Client: The target is a thioesterase superfamily protein from Novosphingobium.

Target sequence: MTFRTTGQIRSAHIDDTGIVFYPRYFEMLNAAVEDWFARGLGASFNSMHLDRGIGVPTVQLSAELEAPSTLGEELTILLTPGRIGRSSCCYDAVFTARGLVRLRATGTLVCMNLETRKSEPWPEDIRERMTQYLVPIV

Starting minibinder: NKSRLKWPKVIVHFRLEDEDGGLRLKIIVYARNMTEEEAEKFAEELKKELEELYGVPADLDLRLLEN

Structure prediction before any mutation:
Amino acid sequence: MTFRTTGQIRSAHIDDTGIVFYPRYFEMLNAAVEDWFARGLGASFNSMHLDRGIGVPTVQLSAELEAPSTLGEELTILLTPGRIGRSSCCYDAVFTARGLVRLRATGTLVCMNLETRKSEPWPEDIRERMTQYLVPIV
Amino acid sequence: NKSRLKWPKVIVHFRLEDEDGGLRLKIIVYARNMTEEEAEKFAEELKKELEELYGVPADLDLRLLEN
């Protein structure tokens, strides 16, 4: 199952050449993961931080810029969760606009204790909700 | 028309690693269709942004492909 959200290209995202500056894609990717947790899993990052003392950073990423994006474009961002580990979750991300892939990424999220900065198991309720997005293993 | 795309191609890998001195980011950037100067600027700006976001130092490895 895929979580869908959008991101708007704004003037702050554009470099001197009028093309999206690559770190802005990473910022949009992070925002999409936050949206997935908040709207898809019912567990905002703010609640995870304040109520549970947990952060959910991407600790590994491979991302390929496939085509440029320009000012005023709206990107569709598709997140597809994959393997869910004890303390981790892999995901694929695809950014598209006007029928063209702009960026593809694979990343790994970690359930991180904010005080110790070490990984810990996903809370059971979060893990259960994350599994609703998995494609069945054959 | 579409066959004349000469866009920069960039692949970014990073991983947060725990080393004796604490957590660090290991960043590898592969770049094509960019000058060395453009790729260096891109990679340094990426490093700075990720260091700010994660609050840890980063090591950058820039690799120019087929330039």
């Amino acid at each position: 199952m895929t979580f869908r959200t959008t991101g708007q290209i704004r003037s702050a995202h554009i470099d001197d050449t009028g093309i999206v500056f690559y770190p802005r894609y990473f910022e949009m990717l992070n925002a999409a993961v936050e949206d997935w947790f908040a709207r898809g899993l019912g567990a905002s990052f703010n609640s995870m931080h304040l109520d549970r003392g947990i952060g959910v950073p991407t600790v590994q990423l491979s991302a390929e810029l496939e085509a440029p994006s320009t000012l005023g474009e709206e990107l569709t961002i598709l997140l597809t969760p994959g393997r869910i580990g004890r303390s981790s979750c892999c995901y694929d991300a695809v950014f598209t606009a006007r029928g063209l892939v702009r960026l593809r990424a694979t990343g790994t999220l970690v359930c991180m204790n904010l005080e110790t900065r070490k990984s810990e198991p996903w809370p059971e309720d979060i893990r259960e909700r994350m599994t609703q997005y998995l494609v069945p293993i054959v | 028309n579409k066959s004349r795309l000469k866009w920069p191609k960039v692949i970014v890998h990073f991983r947060l690693e725990d080393e004796d001195g604490g957590l660090r980011l290991k960043i590898i950037v592969y770049a094509r269709n960019m000058t060395e100067e453009e790729a260096e600027k891109f990679a340094e700006e990426l490093k700075k942004e990720l260091e700010e976001l994660y609050g840890v130092p980063a090591d950058l490895d820039l690799r120019l492909l087929e330039n």

Consultant: All structures and binding changes here are a model's predictions, not observations.

Client: Quick check on the binder mutation E49F: predicted gain, loss, or wash?

Consultant: A gain. On the binder's helix, E49 lies against the target's P23 but puts a negative charge near the target's E27. F49 touches both without that charge, so relief of repulsion and added nonpolar surface probably help. This becomes the working design.

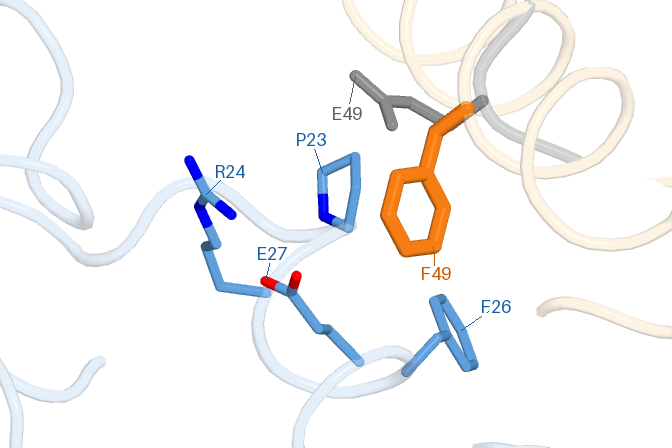
E49F near the target's P23, R24, F26 and E27, with the old side chain gray, the new one orange and target residues blue. Dashes in these pictures mark polar contacts in a single prediction; the text follows the consensus of the predictions, so the two can differ.

Client: Briefly, what do V10T, F14H and F42L together do to predicted binding?

Consultant: They impair it greatly. On the binder's first strand, T10 keeps its backbone hydrogen bond to the target's L65 but stops nestling against it, while H14 still pairs with the target's L61. Helix position 42 trades the target's Y22 for F21. Making the strand more polar may be costly, but no single mutation can be blamed.

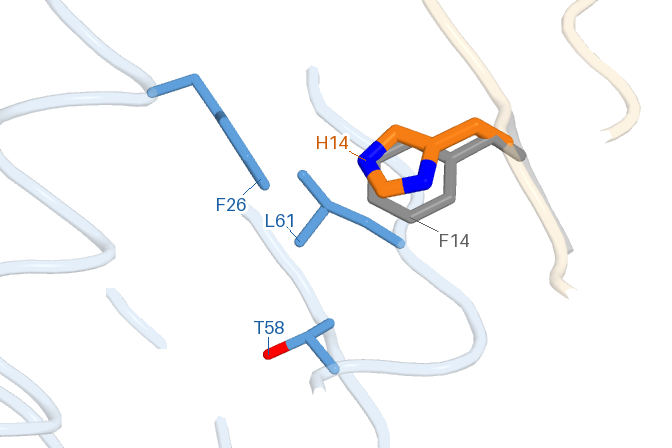
F14H with the target's F26, T58 and L61.

Client: Is Y54L expected to bind less or more avidly than the working design?

Consultant: Less avidly. At the end of the binder's helix, Y54 rests against the target's T58 and hydrogen-bonds to its backbone. Leucine loses both interactions and only grazes the target's R117. Tyrosine's reach and hydroxyl seem to matter here.

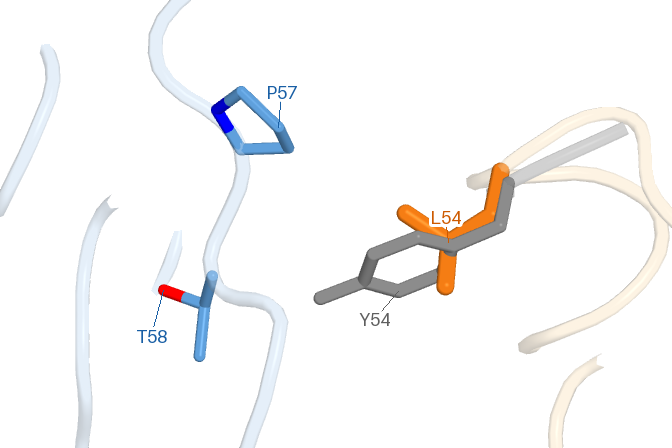
Y54L with the target's P57 and T58.

Client: Would you classify W7P with K9R and L50Y as affinity-enhancing, affinity-reducing, or neutral in the model?

Consultant: Affinity-enhancing. On the binder's strand, R9 replaces a hydrogen bond to the target's E66 backbone with a salt bridge to E64, while still touching E66. On the helix, Y50 reaches the target's F26, where leucine made no steady contact. Loop residue 7 gives up most of its contact with the target's P68. The new contacts plausibly outweigh that loss, and all three mutations enter the working design.

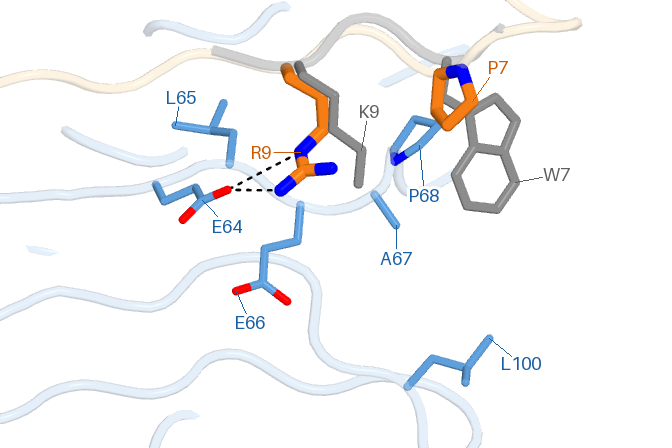
K9R and W7P near the target's E64, E66 and P68.

Client: Describe how the mutant with F14W, R15K and F42V is predicted to bind.

Consultant: Far more weakly than the working design. The binder's F14 lies along the target's T58 to L61 and hydrogen-bonds to the L61 backbone. Tryptophan keeps only T58 and V59, perhaps being too bulky for the strands to pair. K15 loses arginine's hydrogen bond to the target's Q60, and the smaller V42 no longer reaches the target's F26. Any of these could contribute.

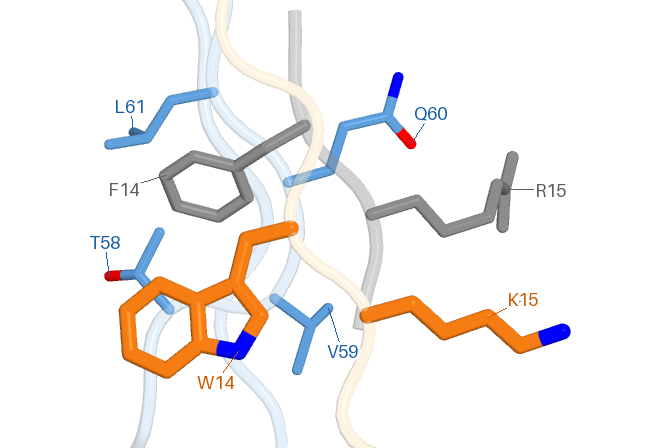
F14W and R15K with the target's T58, V59, Q60 and L61.

Client: N1L, I11P and G55Q: gain, loss, or wash in the prediction?

Consultant: A large loss. The binder's loop positions 1 and 55 hardly engage the target in either form. P11 still touches the target's E64, but the neighboring backbone hydrogen bond from the binder's V10 to the target's L65 disappears. Proline fits poorly in a regular strand, making it the likely cause, though it isn't tested alone.

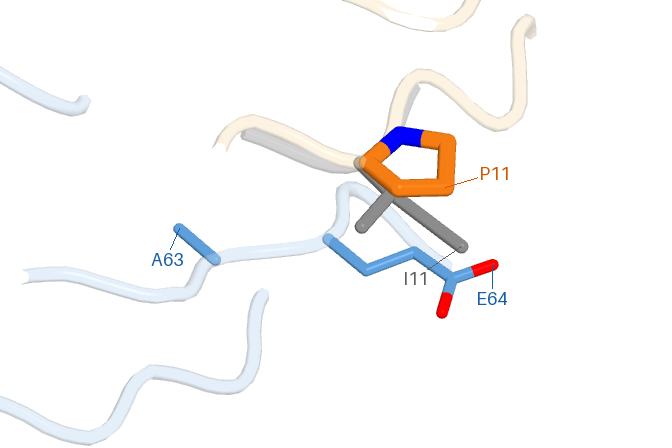
I11P with the target's A63 and E64.

Client: Briefly, F14Q, L23Y and M34Y, and modelled binding?

Consultant: They impair it. The binder's Q14 stays paired with the target's L61 but loses contact with T58, V59 and Q60. Loop residue Y34 loses methionine's contact with the target's Y22. On the second strand, Y23 adds a hydrogen bond to the target's R117 backbone, apparently too little to offset the lost packing.

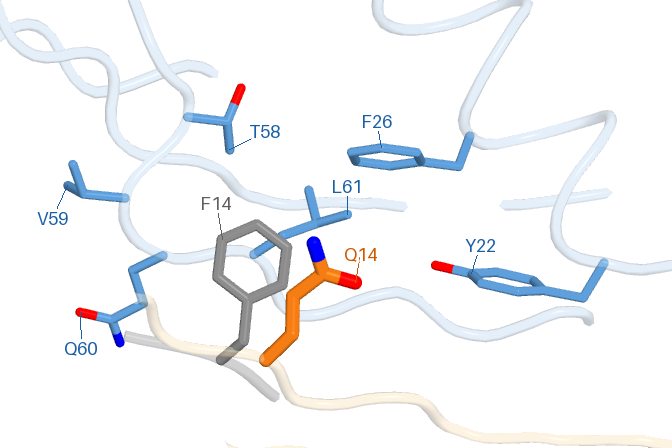
F14Q with the target's Y22, F26 and T58 to L61.

Client: Should the mutant with L16N, M34P and L53V bind less or more avidly?

Consultant: Much less avidly, by prediction. The binder's L16 sits against the target's V59 and pairs with its backbone, whereas asparagine makes no lasting contact. P34 lets go of the target's Y22, and the shorter V53 on the helix only brushes the target's N30. Several hydrophobic contacts weaken at once, so their shares are unclear.

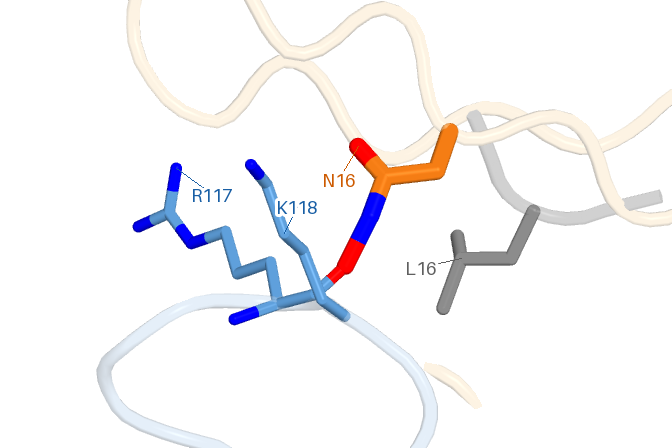
L16N near the target's R117 and K118, with the old binder overlaid on the new pose.

Client: How would you classify the predicted effect of H13D on affinity?

Consultant: Neutral. On the binder's strand, histidine touches the target's S62 and hydrogen-bonds to it. Aspartate keeps the hydrogen bond, suggesting that the ring's packing adds little. The working design keeps H13.

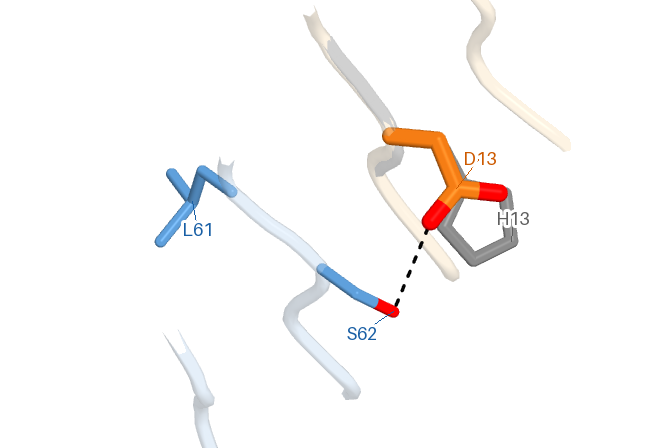
H13D with the target's L61 and S62.

Client: How does modelled binding compare with K41G, E45A and F49Y?

Consultant: It about matches the working design, so they aren't adopted. All lie on the binder's helix. G41 loses the target's F21, while A45 still touches the target's F21 and P23. Y49 keeps the target's E27, loses F26 and hydrogen-bonds to N30. Either these changes are minor or they cancel.

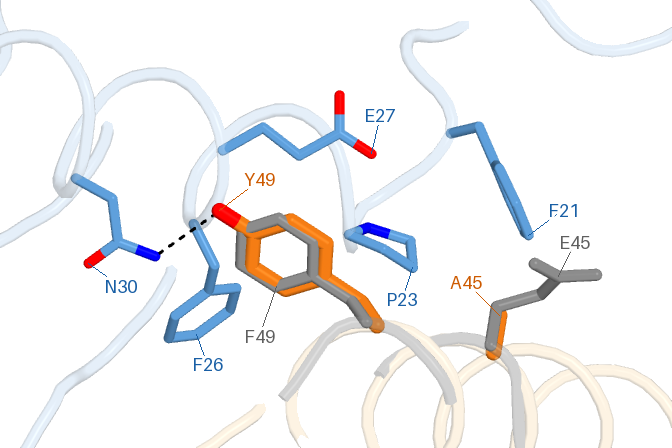
F49Y and E45A with the target's F21, P23, F26, E27 and N30.

Client: Quick check on R9A, F14E and F42Y: computed gain, loss, or wash?

Consultant: A large loss, and the model cannot place this binder reliably, so its new contacts are unknown. Alanine cannot make R9's salt bridge to the target's E64. Glutamate puts a charge where F14 lay against the target's V59 and L61, and tyrosine adds a hydroxyl where F42 met the target's Y22, P23 and F26. Burying polar groups could be costly, but that is inference.

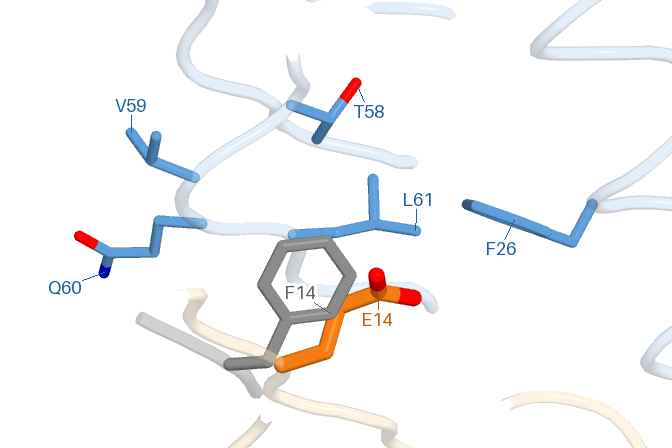
F14E with the target's F26 and T58 to L61.

Client: Briefly, what do R4K, P8L and F49L do to expected binding?

Consultant: They impair it. In the binder's opening loop, K4 loses faint contacts with the target's T17 and I19, while L8 keeps the target's Y22 and adds L65 and a backbone hydrogen bond to E66. On the helix, L49 no longer reaches the target's N30. The binder's R9 and I11 also lose touch with the target's E66 and E64, respectively. With contacts both gained and lost, the cause is unclear.

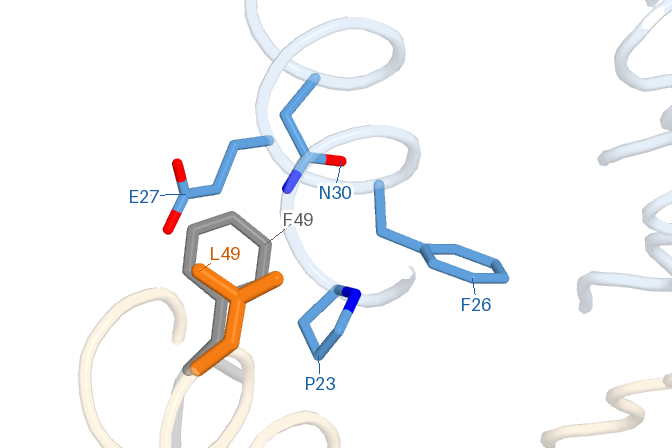
F49L with the target's P23, F26, E27 and N30.

Client: Is the mutant with R4K, P8I and L16W predicted to bind less or more avidly?

Consultant: More avidly, and the pose shifts. The binder's I8 touches the target's Y22 and L65 and takes over backbone pairing with L65, while the binder's V10 now pairs with A63. The strand has effectively slid by two residues. W16 leaves the target's V59 to lie against P57 and hydrogen-bond to the T58 backbone. K4 again makes no steady contact. Isoleucine's preference for strands and tryptophan's broad surface may favor this arrangement, though neither is isolated. All three join the working design.

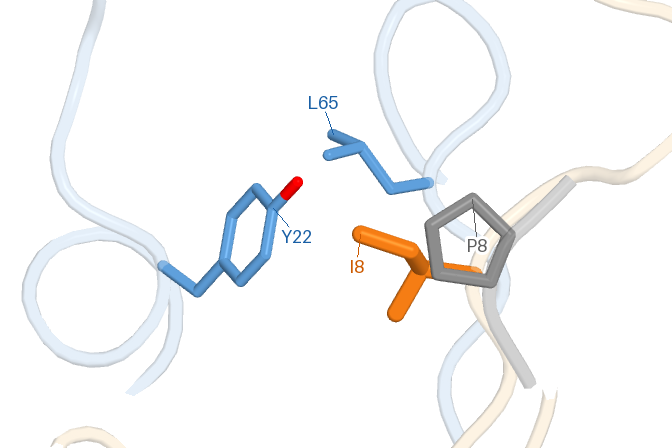
P8I with the target's Y22 and L65, with the old binder overlaid on the new pose.

Client: Classify I11R: enhancing, reducing, or neutral for computed affinity?

Consultant: Neutral. In the shifted strand, either side chain only skims the target's Q60, L61 and S62, so there is probably little to gain or lose. I11 stays.

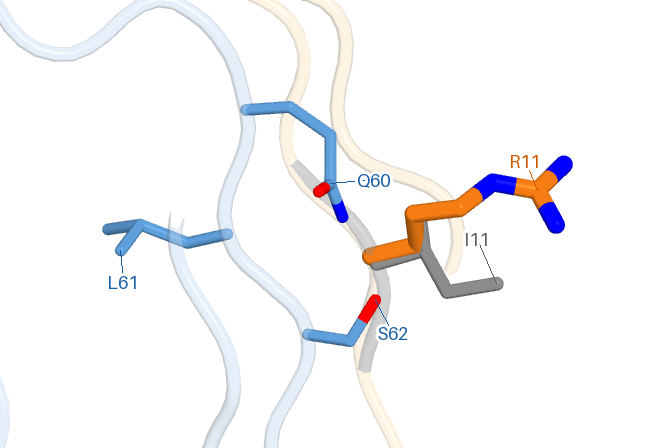
I11R with the target's Q60, L61 and S62.

Client: Describe how F14L binds in the model.

Consultant: About as the working design does, so F14 stays. The binder's L14 loses the target's L61 but keeps T58, V59 and the backbone hydrogen bond, now made with V59. In this pose, a medium-sized hydrophobic side chain seems sufficient.

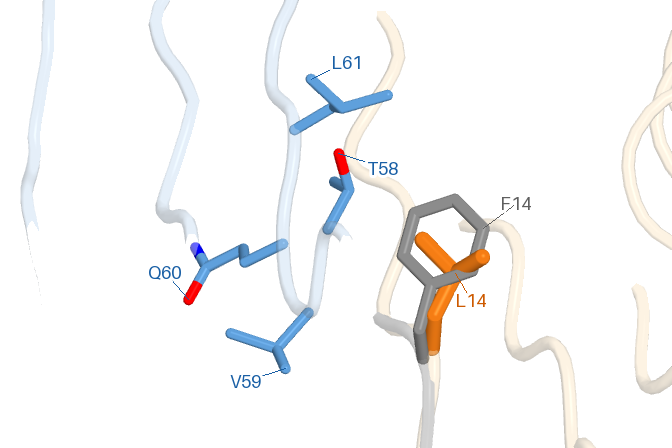
F14L with the target's T58, V59, Q60 and L61.

Client: K41R: predicted gain, loss, or wash?

Consultant: A wash. On the binder's helix, arginine sits more fully against the target's F21 than lysine does, while the binder's L46 loses the target's P23. These may offset each other, and K41 stays.

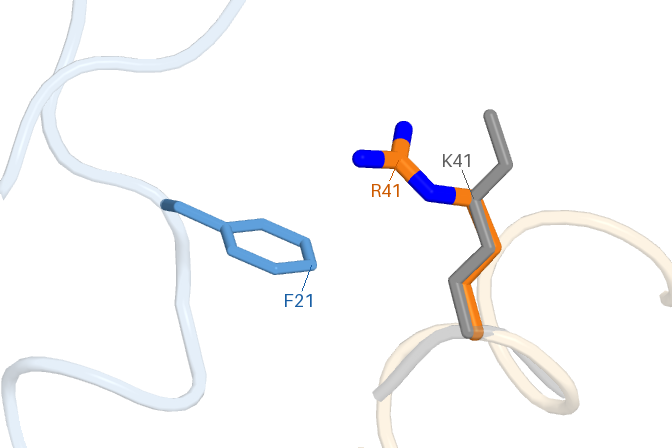
K41R with the target's F21.

Client: Briefly, H13D on the current working design, and predicted binding?

Consultant: No real effect. The binder's H13 now touches the target's Q60, whereas aspartate only grazes V59. The position appears to contribute little in either pose, and H13 stays.

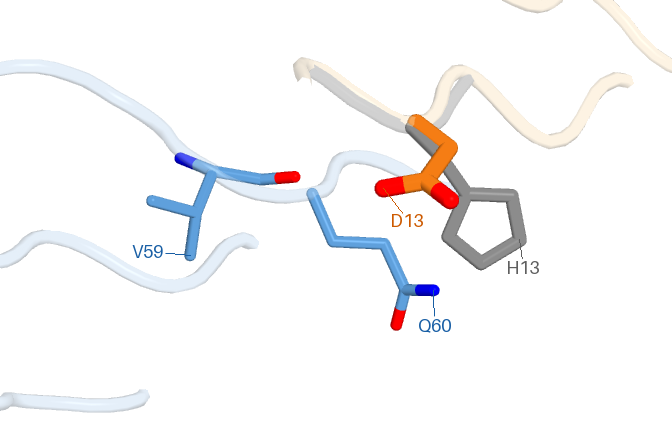
H13D with the target's V59 and Q60.

Client: Which design comes out best overall?

Consultant: The one carrying R4K, W7P, P8I, K9R, L16W, E49F and L50Y. It is predicted to bind far better than the starting design, with a confidently modelled interface.

Final sequence: NKSKLKPIRVIVHFRWEDEDGGLRLKIIVYARNMTEEEAEKFAEELKKFYEELYGVPADLDLRLLEN

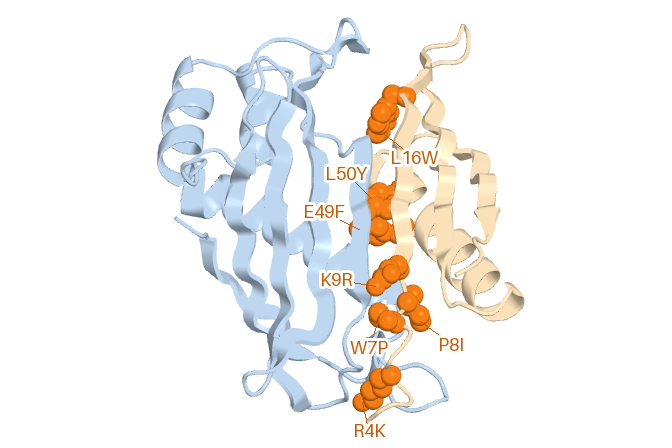
The whole final complex, with the target pale blue, the binder pale orange and side chains that differ from the start as orange spheres.

Client: What does this target want from a binder?

Consultant: The predictions favor a strand that pairs with the target's backbone from V59 to L65. Binder positions 8, 10, 12 and 14 make those hydrogen bonds and carry hydrophobic side chains, with phenylalanine or leucine serving at 14. Alongside, R9 meets the target's E64, and both W16 and Y54 cover the target's P57 and hydrogen-bond to its T58 backbone.

They also favor a helix presenting nonpolar side chains to the target's Y22, P23 and F26, here F42 and L46, with an aromatic at 49 beside the target's E27 and N30. Binder positions 13 and 41 tolerate the changes tried, as does 11 with arginine.

The clearest things to avoid are a negative charge at 49 and leucine in place of Y54. Proline within the pairing strand, polar residues at 14 or 16, tryptophan at 14 and replacements for F42 also accompany weaker predicted binding, though only in combination with other mutations.